Side-chain swaps in a minibinder against Kurthia phosphoglycolate phosphatase

The target is phosphoglycolate phosphatase from Kurthia: MKLLWDFDGTLFDTYPVYVETMLEVFPHLKETFERDEILKELQVSFTYGFQYLGLSAEQEALYRRTNVALDPKRFQPFEGVEQVLKEAEVNVIMSHKEKVVIEAVLREHNLLQYFAEITTPEQGFPRKPHAEAYEYLHAKYTLDAAIGDRALDLIPAKEVGMKTIMFRGTCAASDASLAHYKDFQKVWETL

The starting binder has 65 residues: SNYEGWSFEDVAEANYRWEEAVDEILERIRERGANSSEKFKRIRKEVYREMEMEKYFKYLSEDVL

This is the structural model for those sequences.
């Protein structure tokens, strides 16, 4: 198996940490907003969530600085994902998250060795759903499938000829759905 | 939201349009000065209508809506 991965919400369960951090930096938000409400809006984008929550530009900057400086130990990989990484011949990442942060989190959990390459927009690739990063990685590694938690992750993979697996969901761009990484082999056999 | 009846091309177009539009959506919301979640939701609905985004919503994640 030669696999392309998204990071947030796919390899690592990061969004609860982003919500926890929001409430740590701005504890008064709990008086107006539910955790699930904040989670939903932050999943669109941080800027979108900031406006929803009514943050000032200074508060936005404070959150972004705090978020970048978070201890990598706060981020946990999804259960069973390491076994999939071990079984794969090649693993690569395409993410909108900062490359230095992805590398630090992977290193903290002893997972960095499984990845041949990490690509992000910082390297000059346009953002998803544009397929340039996926074309680059597919040409280099001859990838079999992409795993992500959103249609945004899978659209470019499908356009370049990979199979697509949606983690914890389904969409028109997904060839298969995966609820838990323990089931990866069964899902793989359906492709 | 039964996505299984949707073409890949329709889903892809909606996601490309969303990525192209999102910065303008946020700028228009900011210009109107949303200062509460209820006001944000109202202004967001107005901006979506003005930018003709509603036709794409069935192809987008519920997290966008």
């Amino acid at each position: 198996m030669k696999l392309l991965w998204d990071f947030d919400g796919t390899l690592f369960d990061t969004y609860p940490v982003y919500v926890e951090t929001m409430l740590e930096v701005f504890p008064h938000l709990k008086e107006t907003f539910e955790r699930d409400e904040i989670l939903k809006e932050l999943q669109v984008s941080f800027t979108y969530g900031f406006q929803y929550l009514g943050l000032s530009a200074e508060q936005e900057a404070l959150y972004r600085r705090t978020n970048v400086a978070l201890d990598p130990k706060r981020f946990q990989p999804f259960e069973g994902v390491e076994q999939v990484l071990k079984e794969a011949e090649v693993n690569v990442i395409m993410s909108h998250k900062e490359k230095v942060v992805i590398e630090a989190v992977l290193r903290e959990h002893n997972l960095l060795q499984y990845f041949a390459e990490i690509t992000t927009p910082e390297q000059g690739f346009p953002r998803k759903p544009h397929a340039e990063a996926y074309e680059y990685l597919h040409a280099k590694y001859t990838l079999d499938a992409a795993i992500g938690d959103r249609a945004l992750d899978l659209i470019p993979a499908k356009e370049v000829g990979m199979k697509t697996i949606m983690f914890r969901g389904t969409c028109a761009a997904s060839d298969a759905s995966l609820a838990h990484y323990k089931d990866f082999q069964k899902v793989w056999e359906t492709l | 939201s039964n996505y299984e009846g949707w073409s890949f091309e329709d889903v892809a177009e909606a996601n490309y349009r969303w990525e192209e539009a999102v910065d303008e959506i946020l700028e228009r919301i900011r210009e109107r000065g949303a200062n509460s979640s209820e006001k944000f939701k109202r202004i967001r609905k107005e901006v979506y209508r003005e930018m003709e985004m509603e036709k794409y919503f069935k192809y987008l994640s519920e997290d966008v809506l």

The site has two main patches. Target Glu41, Val44, Tyr48, Gln51 and Tyr52 meet the binder's second helix and the later part of its first. Target Pro129, Ile155, Glu159 and the Thr170 to Ala172 loop meet the binder's opening loop and the earlier part of its first helix. All structures and binding effects here come from computation, not measurement.

The Leu26Gln + Glu62Asp design's predicted affinity rises far above that of the start. In the first helix, Gln26 still lies against target Tyr48 and Gln51, but lacks leucine's contact with target Thr47 and its backbone hydrogen bond to target Gln51. Loop residue 62 only grazes target Lys40 either way. Binder Val22 newly meets target Val44 and Tyr48, though the contacts do not clearly explain so large a gain. Both swaps carry forward as the running best.

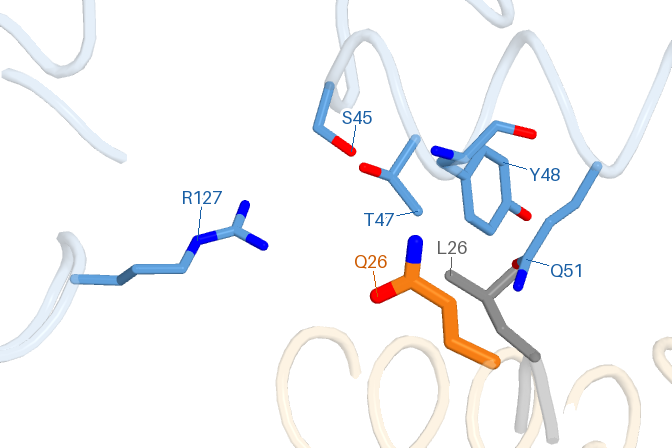
Leu26Gln beside target Thr47, Tyr48 and Gln51, with the old side chain gray, the new one orange and target residues blue. Dashes in these pictures mark polar contacts in a single prediction; the discussion ignores those that don't recur across predictions.

Modelled binding after Glu19Tyr + Lys41Trp deteriorates sharply. Binder Glu19 and Lys41, one on each helix, had formed salt bridges with target Arg127 and Glu37 respectively. Two bulky rings may fit poorly here, but no reliable pose emerges to show it. Neither swap is kept.

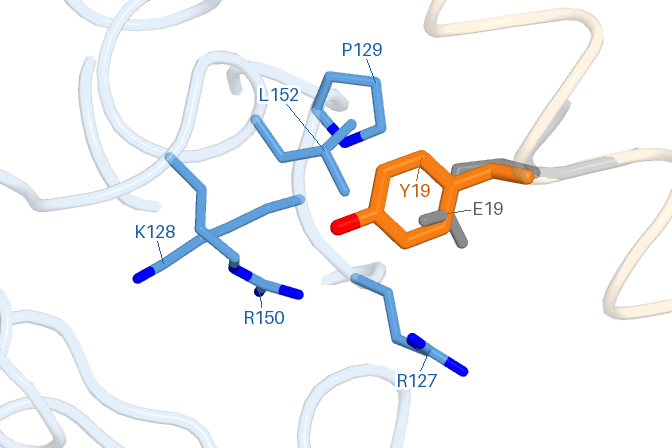
Glu19Tyr laid onto the earlier pose, near target Arg127, Pro129 and Leu152.

By the model's reckoning, Asn15Tyr + Ile29Ala makes a stronger binder than the running best. In the first helix, Tyr15 keeps asparagine's contact with target Ile155 and also reaches target Ala151, while Ala29 largely withdraws from target Gln51. Binder Gln26 gains hydrogen bonds to target Ser45 and Gln51. The ring plausibly covers more nonpolar surface, though neither swap is tested alone. This becomes the running best.

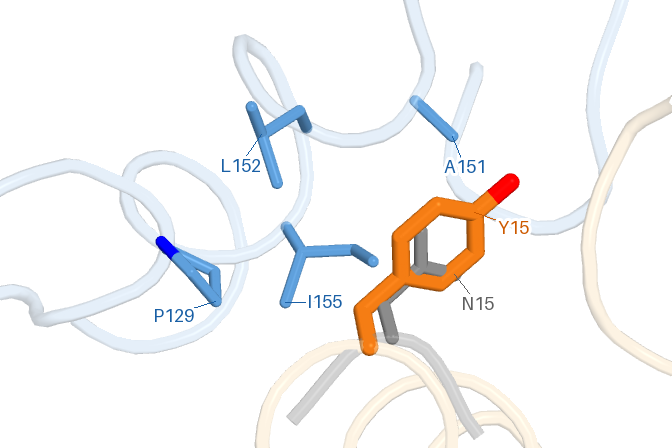
Asn15Tyr beside target Ala151, Leu152 and Ile155.

If Tyr15Asp + Asp63Ile is applied, binding is expected to go down. Asp15 retains target Ile155 but loses target Ala151, and a short, charged group probably suits that nonpolar surface less well. In the binder's tail, Ile63 settles against target Arg150, which aspartate only brushed. The pair is dropped.

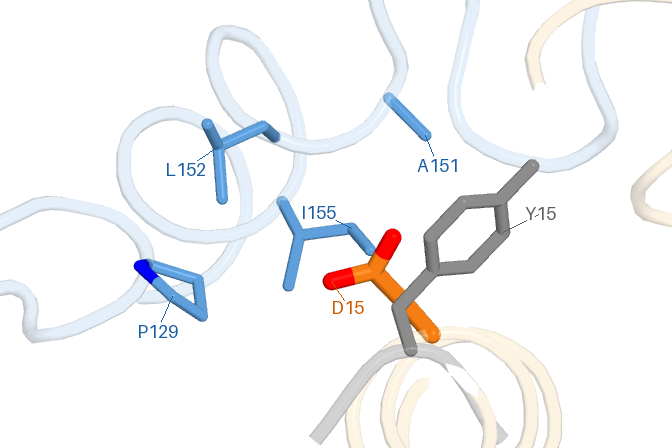
Tyr15Asp beside target Ala151 and Ile155.

Following Phe40Ile + Asp63Glu, computed binding is greatly reduced. In the second helix, Ile40 touches target Tyr48, Gln51 and Tyr52 as phenylalanine did, while residue 63 stays peripheral. Binder Val22 loses target Tyr48, and binder Ser37 loses its hydrogen bond to the backbone of target Tyr52. A flat ring may fit these tyrosines better than a branched chain. The running best stands.

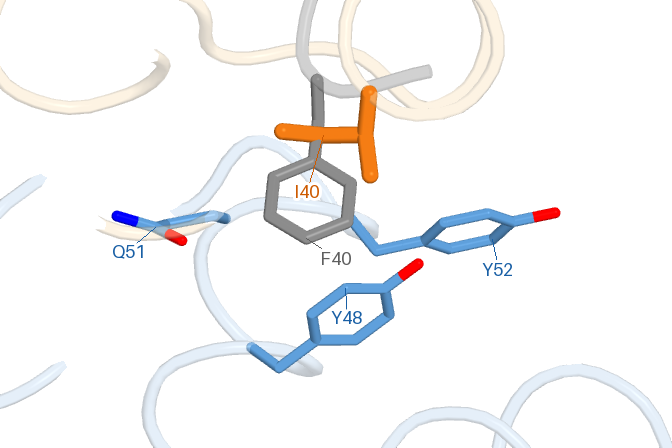
Phe40Ile among target Tyr48, Gln51 and Tyr52.

After Glu19Asp + Arg30Tyr, predicted affinity is about the same. Binder Glu19 by now only rests on target Pro129; Asp19 adds a salt bridge and a backbone hydrogen bond to target Arg127. Residue 30 hardly reaches target Gln51 in either form. The new bonds may merely repay the cost of shedding water, and the swaps are not kept.

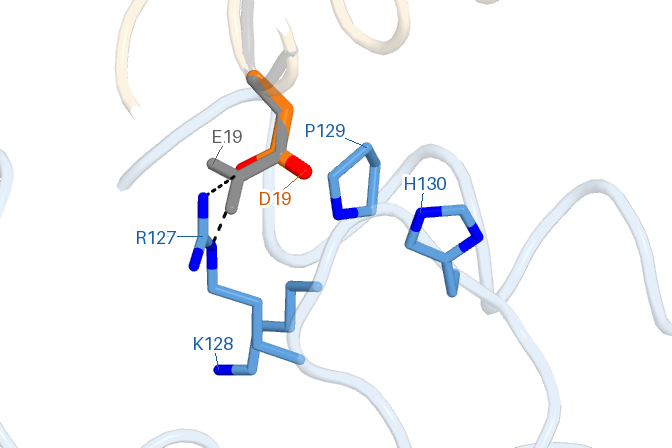
Glu19Asp near target Arg127 and Pro129.

The Gln26Leu + Ser37Ala design's computed affinity stays about level with the running best. Leu26 keeps target Thr47, Tyr48 and Gln51 as neighbors without glutamine's hydrogen bonds. Ala37, like serine, touches target Phe33 and bonds to the backbone of target Tyr52. Leucine's uneventful return cautions against crediting Gln26 alone for the earlier gain. Nothing carries forward.

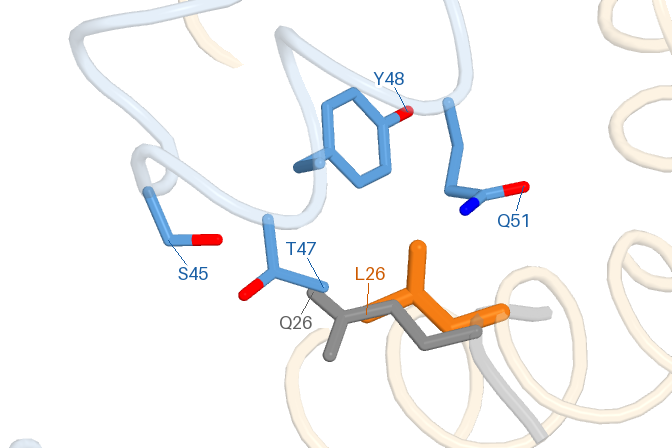
Gln26Leu beside target Ser45, Thr47, Tyr48 and Gln51.

Modelled binding after Tyr16Arg + Asn35Ser remains comparable. In the first helix, Tyr16 lies on target Pro129 and His130 and hydrogen bonds to target Glu159 and the Pro129 backbone. Arg16 trades all this for a salt bridge to target Glu159, perhaps an even exchange. Loop residue 35 still only skims target Gly54. The running best is unchanged.

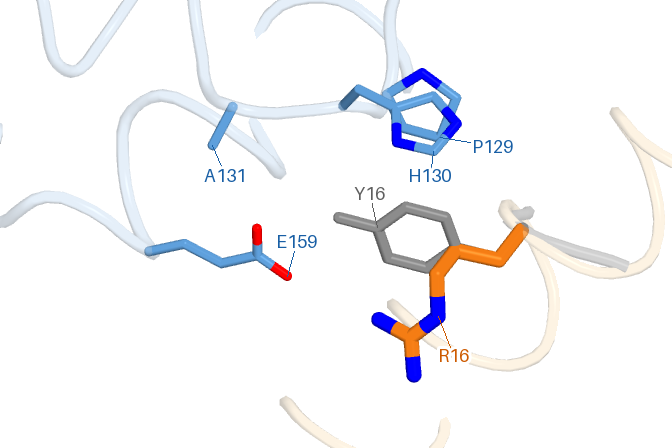
Tyr16Arg near target Pro129, His130 and Glu159.

By the model's reckoning, Tyr3Phe + Gln26Met binds about as well as the running best. Phe3 stays on the target's Thr170 to Ala172 loop without tyrosine's hydrogen bonds, and Met26 preserves glutamine's packing without the bond to target Ser45. Fit seems to matter more than polarity at both positions. Neither swap is adopted.

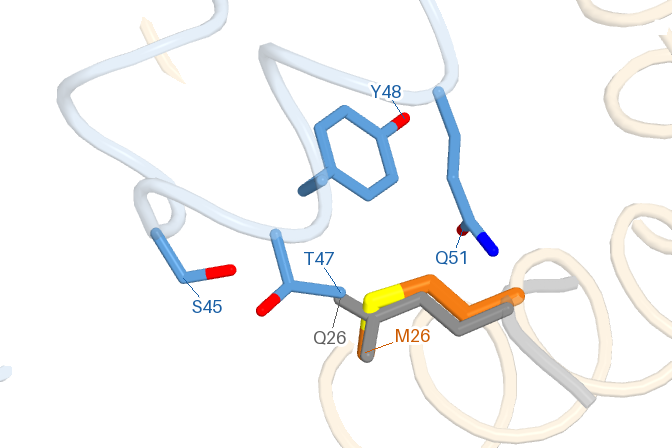
Gln26Met beside target Ser45, Thr47, Tyr48 and Gln51.

If Gln26Arg + Asn35His is applied, binding is predicted to fall steeply. Arg26 leaves target Ser45, Thr47 and Tyr48 and forms a salt bridge with target Glu60, while His35 bonds to the backbone of target Gly54. The binder shifts, and its Tyr3 loses hydrogen bonds to the target backbone. The new bonds apparently cannot offset the disturbed fit, and the pair is discarded.

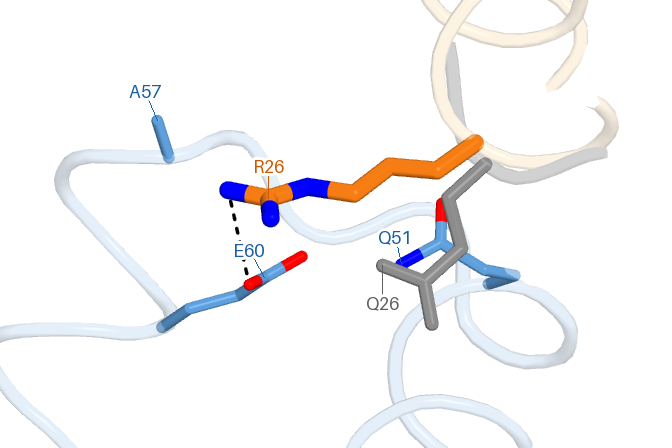
Gln26Arg near target Gln51 and Glu60, with the old binder laid onto the new pose.

Following Tyr16Gln + Glu19Lys, computed binding is essentially unaltered. Gln16 gives up tyrosine's hydrogen bonds and only brushes target Pro129 and His130. Lys19 still rests on target Pro129 despite the reversed charge. This suggests that the polar contacts here contribute little. The running best stays.

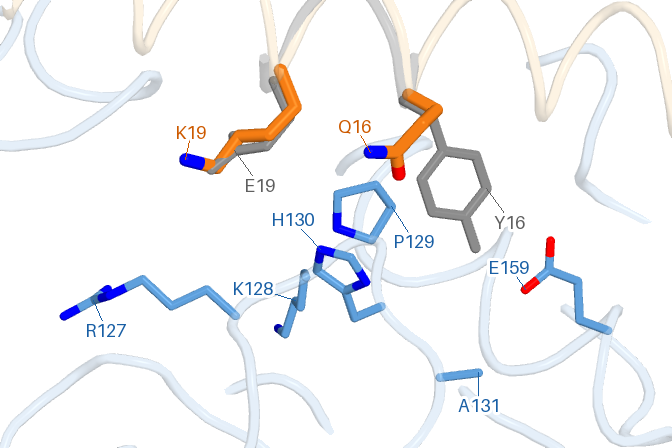
Tyr16Gln + Glu19Lys near target Arg127, Pro129, His130 and Glu159.

After Tyr16Gln + Arg44Ile, predicted affinity is far lower. The binder cannot be placed with confidence. In its second helix, Arg44 had supplied a salt bridge to target Glu41 and a hydrogen bond to target Tyr48, both impossible for an isoleucine side chain. Since Gln16 is tolerated in the preceding design, losing Arg44 is the likelier cause. Both swaps are dropped.

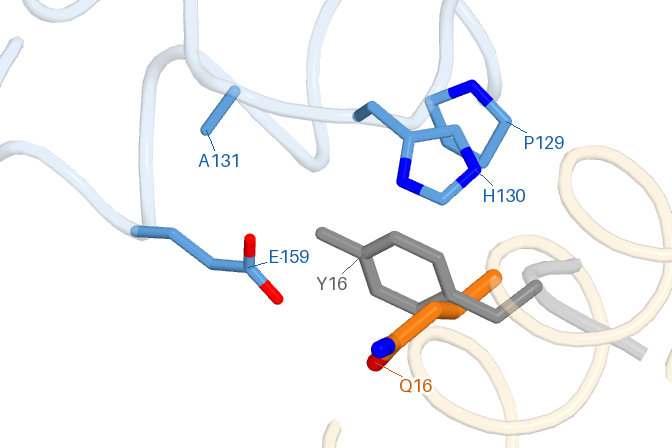
Tyr16Gln laid onto the earlier pose, near target Pro129, His130 and Glu159.

The Gln26Trp + Val64Tyr design's predicted affinity sinks far below the running best. No dependable pose results. Tryptophan may be too large for glutamine's place against target Thr47, Tyr48 and Gln51. Binder Val64, in the tail, had no steady contact, though its swap cannot be cleared. Neither is kept.

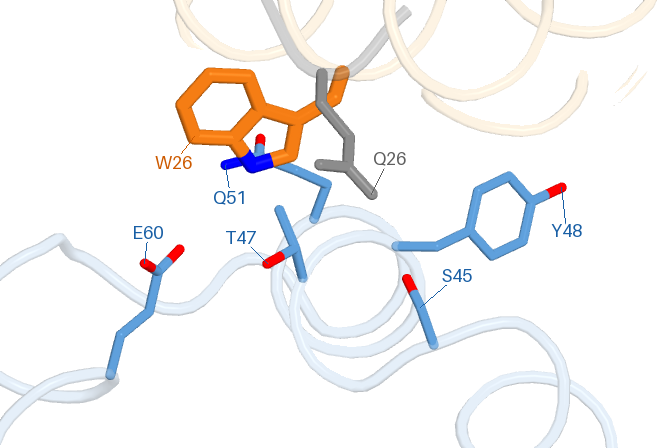
Gln26Trp with target Thr47, Tyr48 and Gln51.

Modelled binding after Gln26Arg + Ser37Asn deteriorates greatly. Of glutamine's partners, Arg26 retains only target Thr47. Asn37 keeps the bond to the backbone of target Tyr52 but loses target Phe33. Both designs with Arg26 lose its packing on target Tyr48, which suggests that the long, charged chain fits badly. The running best holds.

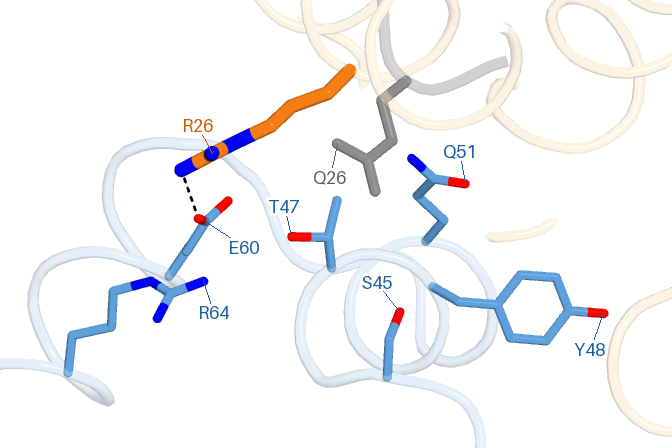
Gln26Arg near target Thr47, Tyr48, Gln51 and Glu60.

By the model's reckoning, Val22Lys + Arg30Ile is about as good a binder as the running best. In the first helix, Lys22 keeps valine's contacts with target Val44 and Tyr48, probably through its hydrocarbon stem, despite the nearby positive charge of target Arg127. Residue 30 remains marginal at target Gln51. The swaps are left behind.

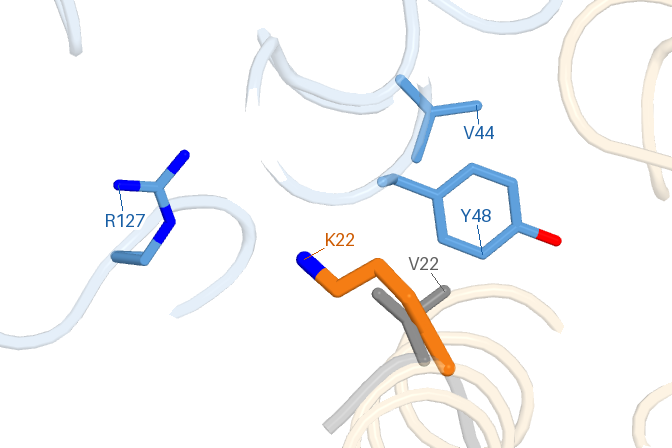
Val22Lys beside target Val44, Tyr48 and Arg127.

If Val22Trp + Asn35Gln is applied, binding is expected to drop sharply. The pose is uncertain, so the new contacts are unknown. Binder Asn35 had scarcely met the target, making crowding by the rigid Trp22 ring at target Val44 and Tyr48 the more plausible cause. The pair is not kept.

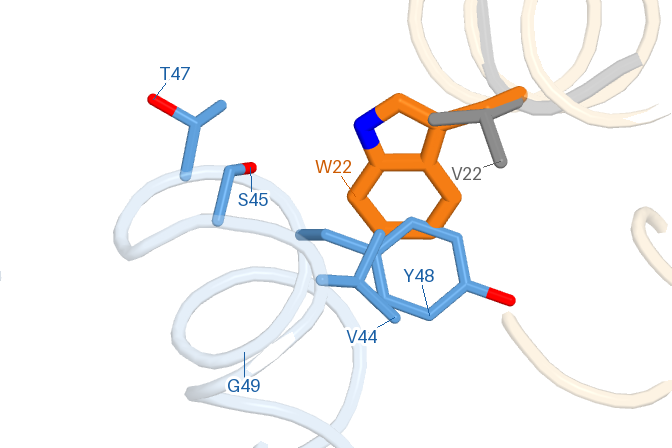
Val22Trp laid onto the earlier pose, beside target Val44 and Tyr48.

Following Tyr16Trp + Phe40Gly, computed binding is much reduced. Again there is no trustworthy pose. Gly40 removes the ring that lay against target Tyr48, Gln51 and Tyr52 and may loosen the second helix. Binder position 16 tolerates other residues, but tryptophan's bulk could contribute. Neither swap carries forward.

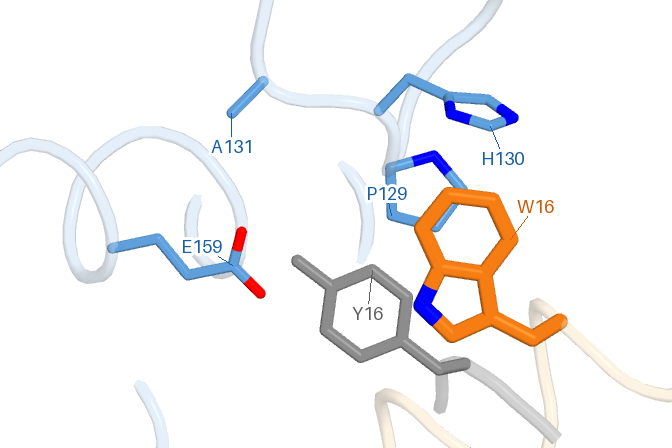
Tyr16Trp laid onto the earlier pose, near target Pro129, His130 and Glu159.

The best design overall carries Asn15Tyr + Leu26Gln + Ile29Ala + Glu62Asp, has a confidently modelled interface, and is predicted to bind far better than the start: SNYEGWSFEDVAEAYYRWEEAVDEIQERARERGANSSEKFKRIRKEVYREMEMEKYFKYLSDDVL

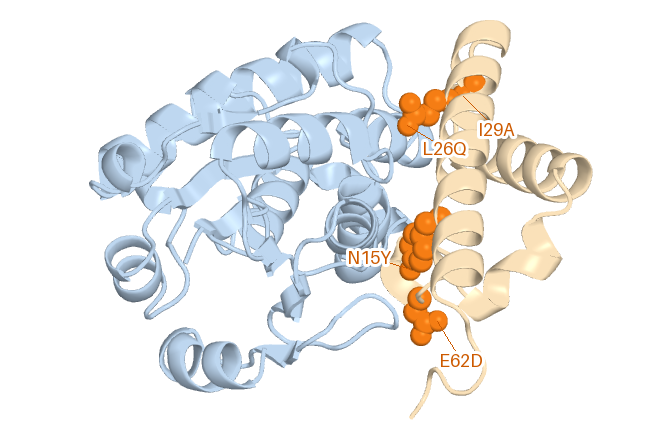
The final complex, with the target pale blue, the binder pale orange and side chains that differ from the start as orange spheres.

Because swaps come in pairs, preferences at single positions are inferences. The predictions favor a binder built around target Tyr48, with phenylalanine at binder position 40, arginine at 44 to pair with target Glu41, valine or a flexible chain at 22, and a medium-sized, uncharged residue such as glutamine, leucine or methionine at 26. At the other patch they favor tyrosine at binder position 15, over target Ala151 and Ile155, and accept tyrosine or phenylalanine at binder position 3. Binder positions 16 and 19 take varied polar residues, and extra salt bridges there bring no clear predicted gain. The binder changes to avoid are tryptophan at 22 or 26, arginine at 26, aspartate at 15, Tyr19 together with Trp41, and loss of Phe40 or Arg44.